Substitutions in a nanobody against UPF0215 protein DRJ69_04765

The target was UPF0215 protein DRJ69_04765, from the TACK group.

Target sequence: MAGSATSYRNAHNLAVLSIEGGSLPGGFKVKGSKAALLGVLMRRFRVEDLSWRLVDVDGLDGTEKALELASELAPCDIVMLGGVSYAGFNLIDPVRLTEKLGRPVVVVVEERPDNEAVRAALIKHFEDWEERWRVFEELASRSPIVEVKPREGGPVYVEAVGMPIVEAEAIVKELTKWGRTPEPLRAARLLVKGVSRSLLKKLLSSDR

Starting nanobody sequence: EVQLVESGGGLVQAGGSLRLSCVASGISISNHWMAWYRQPPGNERDWVATISDYRISYADSVKGRFTVSRDNAKNTLYLQMNSLEPEDTATYYCWDSIVMIWGQGTLVTVSS

Here is the predicted structure of the unmutated complex.
């Protein structure tokens, strides 16, 4: 008899909170420009719950909105992000998420991060560029970037806060069933497109 | 103040066993992802084992010989090392997911 030791051996039993951002199609602009931020809770490759918030395009509320989603969709075992930039340069800070939630955060992107290019873009376009840059700098100081090659398709690039990078690599591989995108992020990416389209329809009809 | 303190290292003959401990103070380790790493002399720090409420994982080189566990009441992480080989010689470190800090390490030397 195994006693009290955990029996979890692969990633599909984890409750994964994925967070993805939408953009409004057609370059839509609204006073105080907004975009959707969607949280999706998935376990055993099944979506168990979801919720969304509005975030300010190029704003500073991304991390707080992500924390609200995590609180509403609790409990989760890990958080998975499709990047740290949302709605332009409204950032979700993985280090701060880990600290506040006490849960690991795994960041999965399809292009190798180029932090020098990000820094240059921030300096060029934002007076508060140092505050925004700090998110990228702190992530880089806490995690290497690991290339993960799936069964099919091109690689993804993984960073992690709150767990060893080798665990994040294994979890990403175990959760990737089709192509190169882990299922929690693939589902969130699809769903946030639908949410974003519905928000646009609402905004256009309310202009009447 | 948050600290992790490893202990239990020492000199052991090949085939022997040791149990390492990592006592946390200033935080509770309940529900945290915790890990053991080791740094062989003159080499980079390598991952050894991970434990969380949901998952336990081992590096291939130690699977079947090492067991990670924890006692939440004692706020302590353990690494039981059996069938030790000279290649296991290293300084062993524990690591906590929330504070993202290392302990000071404990040296394990395995002689042939």

Every structure and every binding outcome described here was computed as a judgment of interface quality, and none was tested by experiment.

The first design carried S57A, a substitution in CDR2, with residues counted sequentially along each chain and the starting nanobody serving as the reference. With S57A in place, the binder was predicted to bind the target far worse, so the reference stayed as it was. The binder's S57 had made an H-bond to the target's E167, while A57 only grazed that residue. The binder's I56 also lost its contact with the target's T6. A plausible reason is that alanine has no polar side-chain group with which to satisfy the charged E167.

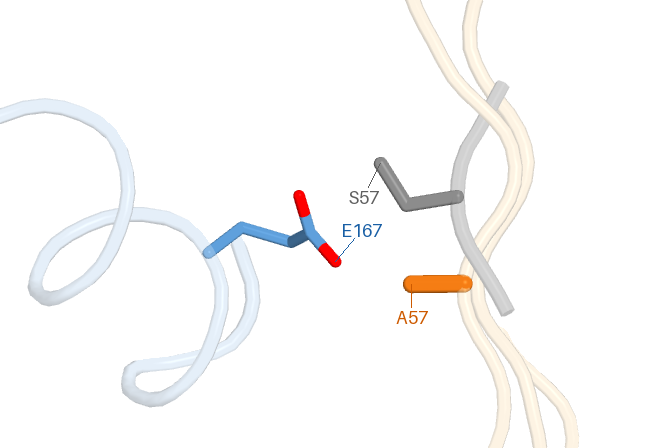
Close-up of S57A beside the target's E167, with the old side chain in gray, the new one in orange and the target in blue. Throughout, dashed lines are the polar contacts of just the one model drawn; a bond that most other predictions lack is treated as absent in the text.

The next design carried M100I, in CDR3. Relative to the reference, M100I was predicted to strongly disfavor complex formation with the target, and it was not kept. The binder's M100 had packed against the target's R142 and V161. With I100, the modelling did not settle on a reliable placement of the binder, so there were no new contacts to compare. Both side chains are greasy, so the difference may lie in shape: isoleucine is branched and stiffer than the flexible methionine.

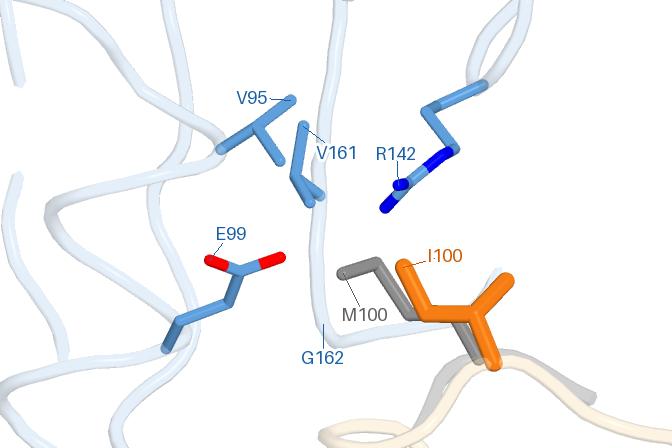
Close-up of M100I with the target's V95, E99, R142, V161 and G162.

I98H changed another CDR3 residue. With I98H installed, the nanobody was expected to prove a far inferior binder, and the reference was again unchanged. The binder's I98 had packed on the target's G102, and H98 still did. Elsewhere, the binder's I56 lost its contact with the target's T6. These contacts do not account for so large a drop. One possible contribution is that histidine is more polar than isoleucine and less suited to a spot where a greasy side chain had been resting.

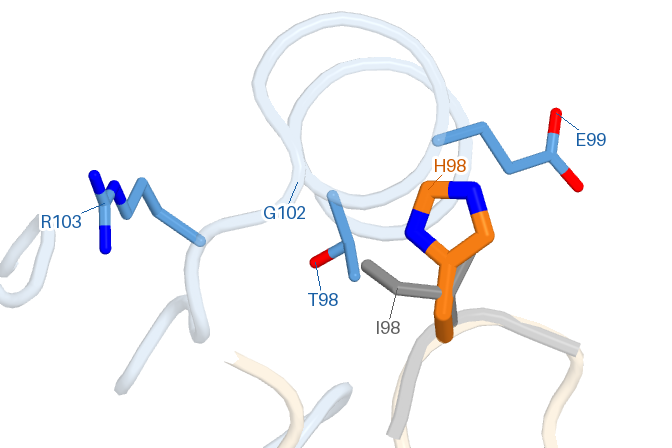
Close-up of I98H with the target's T98, E99, G102 and R103.

T50R placed a long, positively charged side chain in CDR2. With T50R in place, the binder was predicted to bind the target far worse, and the substitution was dropped. The binder's T50 had packed on the target's P164 and E167. For R50, no dependable placement of the binder emerged. The negative charge of E167 might seem to invite an arginine, but the side chain is much larger than threonine and probably did not fit at this position.

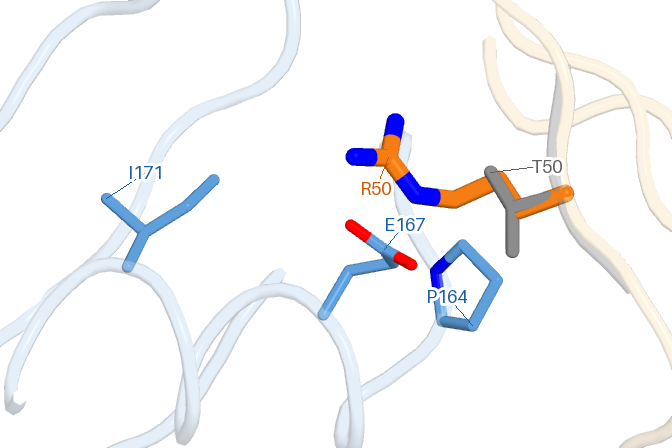
Close-up of T50R, with the variant laid onto the earlier design's pose, beside the target's P164, E167 and I171.

T50N tried a smaller polar residue at the same position. Relative to the reference, T50N was predicted to leave complex formation with the target about unaffected, so it was not carried forward. N50 kept the contact with the target's P164 but not the one with E167, and the binder shifted in its modelled pose. The binder's W33 lost P104, W47 lost V166 and Y54 lost its H-bond to D77, while I98 gained packing on P104. Asparagine is far closer to threonine in size than arginine is, which may be why it was tolerated.

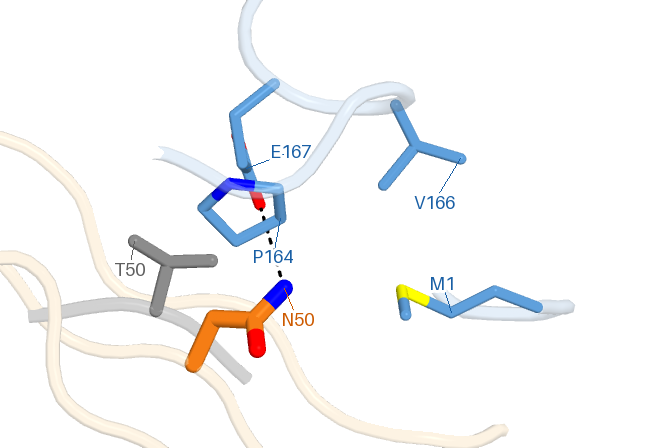
Close-up of T50N with the target's M1, P164, V166 and E167.

N31S exchanged one small polar residue for another in CDR1. With N31S installed, the nanobody was expected to prove an equivalent binder, and the reference kept N31. The binder's N31 had made only slight contact with the target's G102 and R103, and S31 made only slight contact with R103. The backbone of the binder's Y54 gained an H-bond with the backbone of the target's R9, without a predicted benefit overall. A residue that contributed so little probably had little to lose.

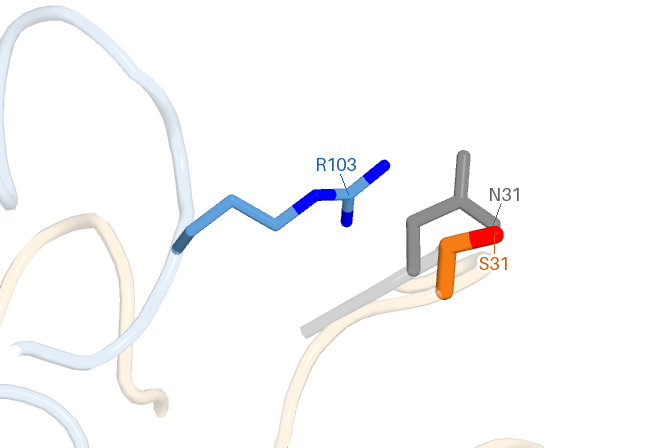
Close-up of N31S beside the target's R103.

S57H returned to the CDR2 position that contacts E167. With S57H in place, the binder was predicted to bind the target about as well as the reference, which therefore kept S57. H57 retained the H-bond to the target's E167 and also packed against it. In exchange, the binder's I56 lost T6 and W95 lost M163. Set beside S57A, which also lost the I56 contact, this suggests that the polar link to E167 was what mattered most at position 57.

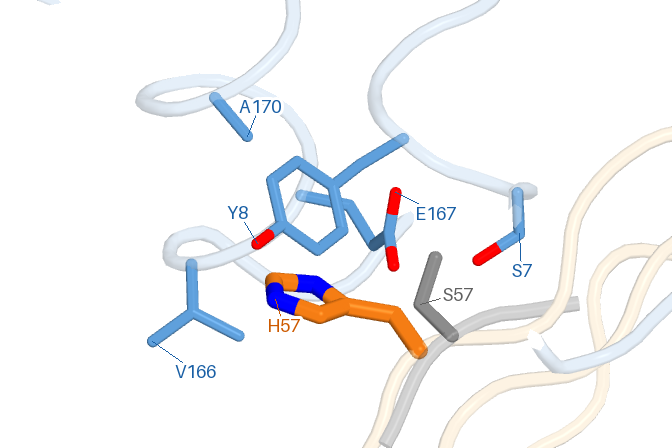
Close-up of S57H with the target's S7, Y8, V166, E167 and A170.

W33I replaced a large aromatic residue in CDR1 with a smaller greasy one. Relative to the reference, W33I was predicted to disfavor complex formation with the target, and it was not adopted. The binder's W33 had packed on the target's P104, M163 and E167. I33 still reached P104 and M163 but no longer E167, and the binder's Y54 lost its H-bond to D77. Isoleucine is greasy but smaller than tryptophan, and it probably covered less of this surface.

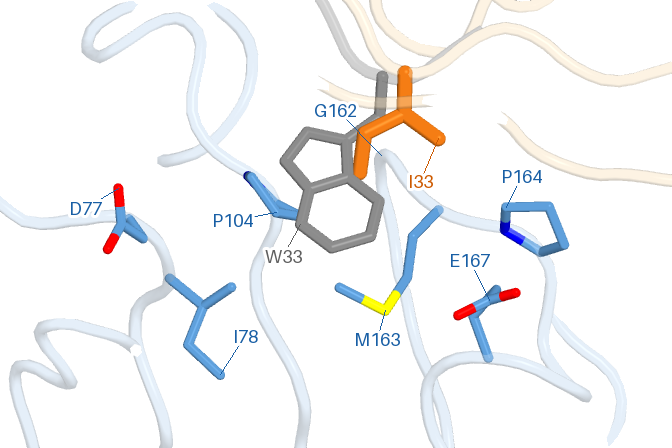
Close-up of W33I with the target's D77, I78, P104, G162, M163, P164 and E167.

D53I swapped a negatively charged CDR2 residue for a greasy one. With D53I installed, the nanobody was expected to prove a superior binder, so I53 was carried into the new reference. The binder's D53 had made no lasting contact with the target, and I53 made only light contact with the target's R9 and D77. Contacts that slight explain little by themselves. Removing a negative charge from the neighborhood of the negatively charged D77 may have helped.

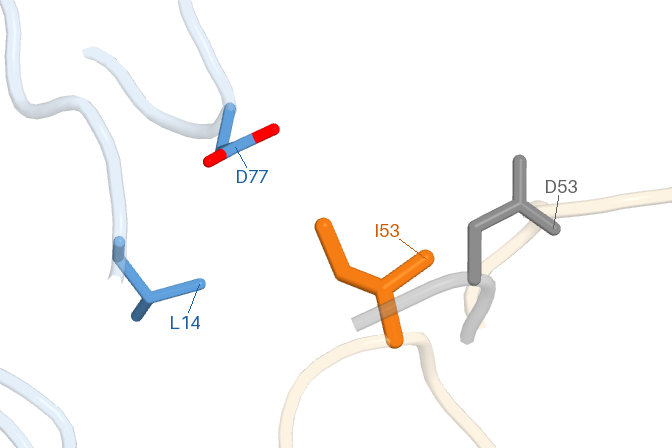
Close-up of D53I with the target's L14 and D77.

Y54W, next to I53 in CDR2, exchanged one aromatic residue for a larger one. With Y54W in place, the binder was predicted to bind the target better, and W54 joined I53 in the reference. Y54 had packed on the target's R9, N10, A11, L14 and I171 and made an H-bond to E174. W54 gave up that H-bond but still packed on E174, kept the other contacts and added E167 and A170. Its side chain made an H-bond to the backbone of R9, and its own backbone made another with the backbone of R9. The larger aromatic surface probably suited this broad contact area.

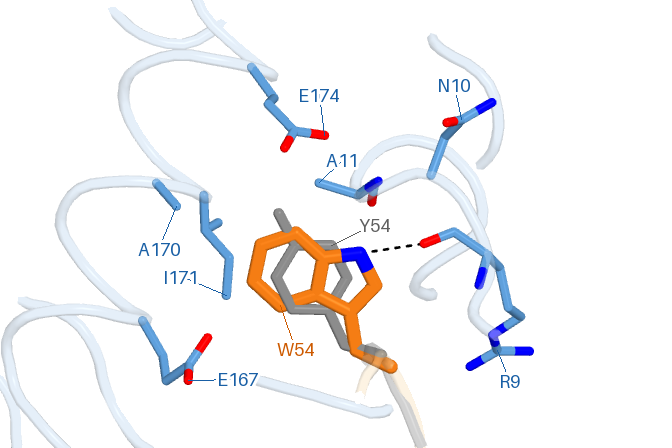
Close-up of Y54W with the target's R9, N10, A11, E167, A170, I171 and E174.

I98N tested a second polar residue at position 98 in CDR3. Relative to the reference, I98N was predicted to disfavor complex formation with the target, and I98 stayed. Where I98 had packed on the target's G102, the side chain of N98 made an H-bond to the backbone of G102. The binder's W95, however, lost its packing on M163 and P164. The new H-bond apparently did not make up for the loss of greasy contact.

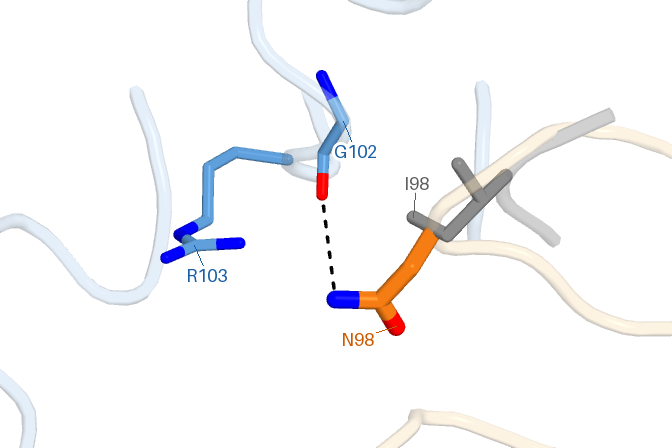
Close-up of I98N beside the target's G102 and R103.

M100G removed nearly the whole side chain at position 100 in CDR3. With M100G installed, the nanobody was expected to prove an equivalent binder, and the reference kept M100. The binder's M100 had packed on the target's T98, E99, R142 and V161, whereas G100 only grazed R142. Meanwhile the binder's S97 gained packing on M163 and I98 gained packing on G162. These gains may have offset the lost methionine contacts.

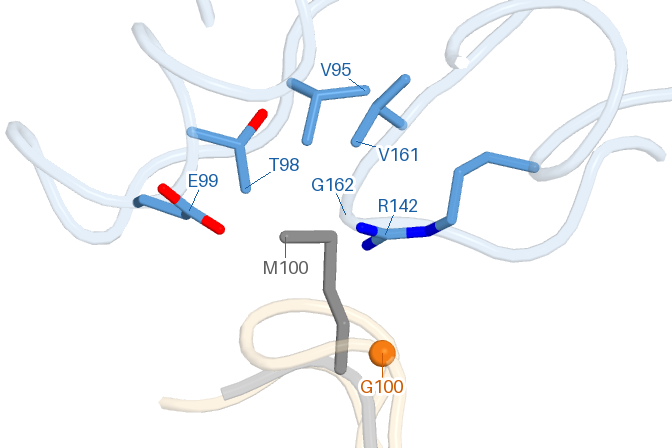
Close-up of M100G with the target's V95, T98, E99, R142, V161 and G162.

Y58P put a proline at the end of CDR2. With Y58P in place, the binder was predicted to bind the target worse, and it was set aside. The binder's Y58 had only skimmed the target's S4, and P58 held no lasting contact, but the whole pose shifted. W47 lost P164, T50 lost its H-bond to E167 and W95 lost M163. W33 gained P164, while I98 gained T98 and G162. Proline restricts the backbone, which may have disturbed residues beyond its own position.

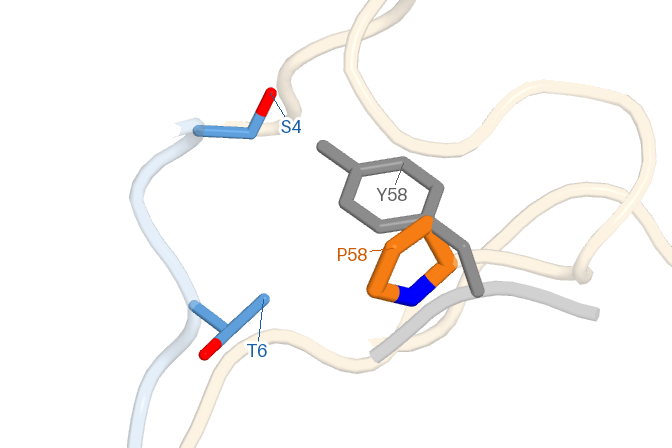
Close-up of Y58P with the target's S4 and T6.

W33R placed a positive charge where the CDR1 tryptophan had been. Relative to the reference, W33R was predicted to strongly disfavor complex formation with the target, and W33 remained. W33 had packed on the target's P104, M163 and E167. With R33, the binder could not be placed with any confidence. Arginine lacks tryptophan's broad aromatic surface, and its charge was probably a poor match for greasy neighbors such as P104 and M163.

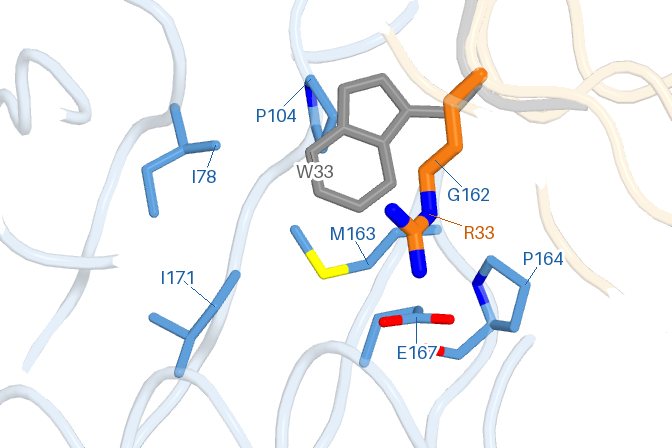
Close-up of W33R, with the variant laid onto the earlier design's pose, beside the target's I78, P104, G162, M163, P164, E167 and I171.

M100N put a medium-sized polar residue at position 100. With M100N installed, the nanobody was expected to prove a superior binder, and N100 was carried forward with I53 and W54. N100 packed on the target's R142 but gave up M100's contacts with T98, E99 and V161. The binder's S97 gained M163 and I98 gained G162, just as they had with M100G. What set asparagine apart from glycine was its firmer contact with R142, a plausible reason for its advantage.

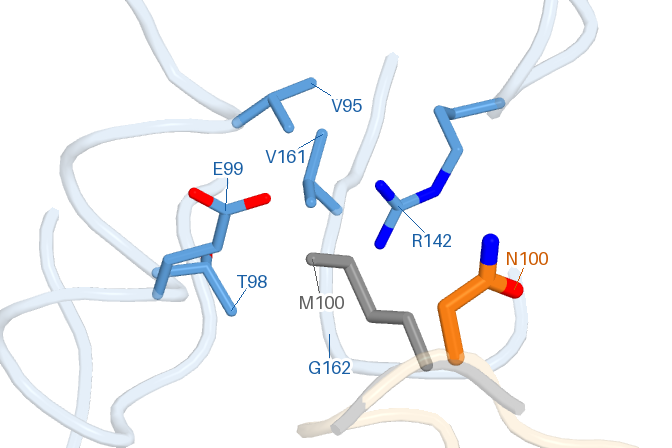
Close-up of M100N with the target's V95, T98, E99, R142, V161 and G162.

The best design overall was this one, which combined D53I, Y54W and M100N and was predicted to bind far better than the starting nanobody.

Final nanobody sequence: EVQLVESGGGLVQAGGSLRLSCVASGISISNHWMAWYRQPPGNERDWVATISIWRISYADSVKGRFTVSRDNAKNTLYLQMNSLEPEDTATYYCWDSIVNIWGQGTLVTVSS

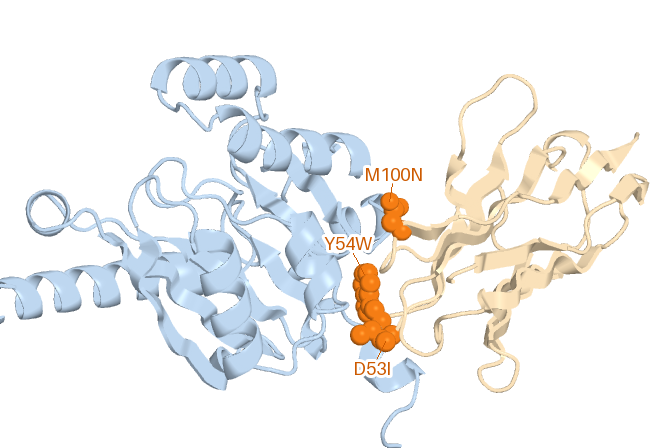
The whole final complex, with the target in pale blue, the binder in pale orange and the side chains that differ from the start shown as orange spheres.

Taken together, the predictions favored a binder that covered the target's P104, M163 and P164 with large greasy or aromatic side chains and answered E167 with polar or positively charged ones. At position 33 they favored tryptophan over isoleucine and, more strongly, over arginine. W47 and W95 also served this surface, though neither was varied. Position 57 needed a side chain able to H-bond with E167: serine and histidine did about equally well, and alanine did not. R55 made a salt bridge with E167 and was also never varied. Position 50 accepted threonine or asparagine but not the much larger arginine.

Position 54 favored a broad aromatic residue, tryptophan over tyrosine, to cover the surface from R9 to L14 and from E167 to E174. Position 53 favored isoleucine over aspartate near D77. Position 98 favored isoleucine over histidine or asparagine. At position 100, asparagine beside R142 was preferred, methionine and glycine were about equal, and isoleucine did poorly when tried in the starting design. Position 31 tolerated either asparagine or serine. The changes to avoid were a proline at position 58, an arginine at position 33 or 50, and the loss of the polar link to E167.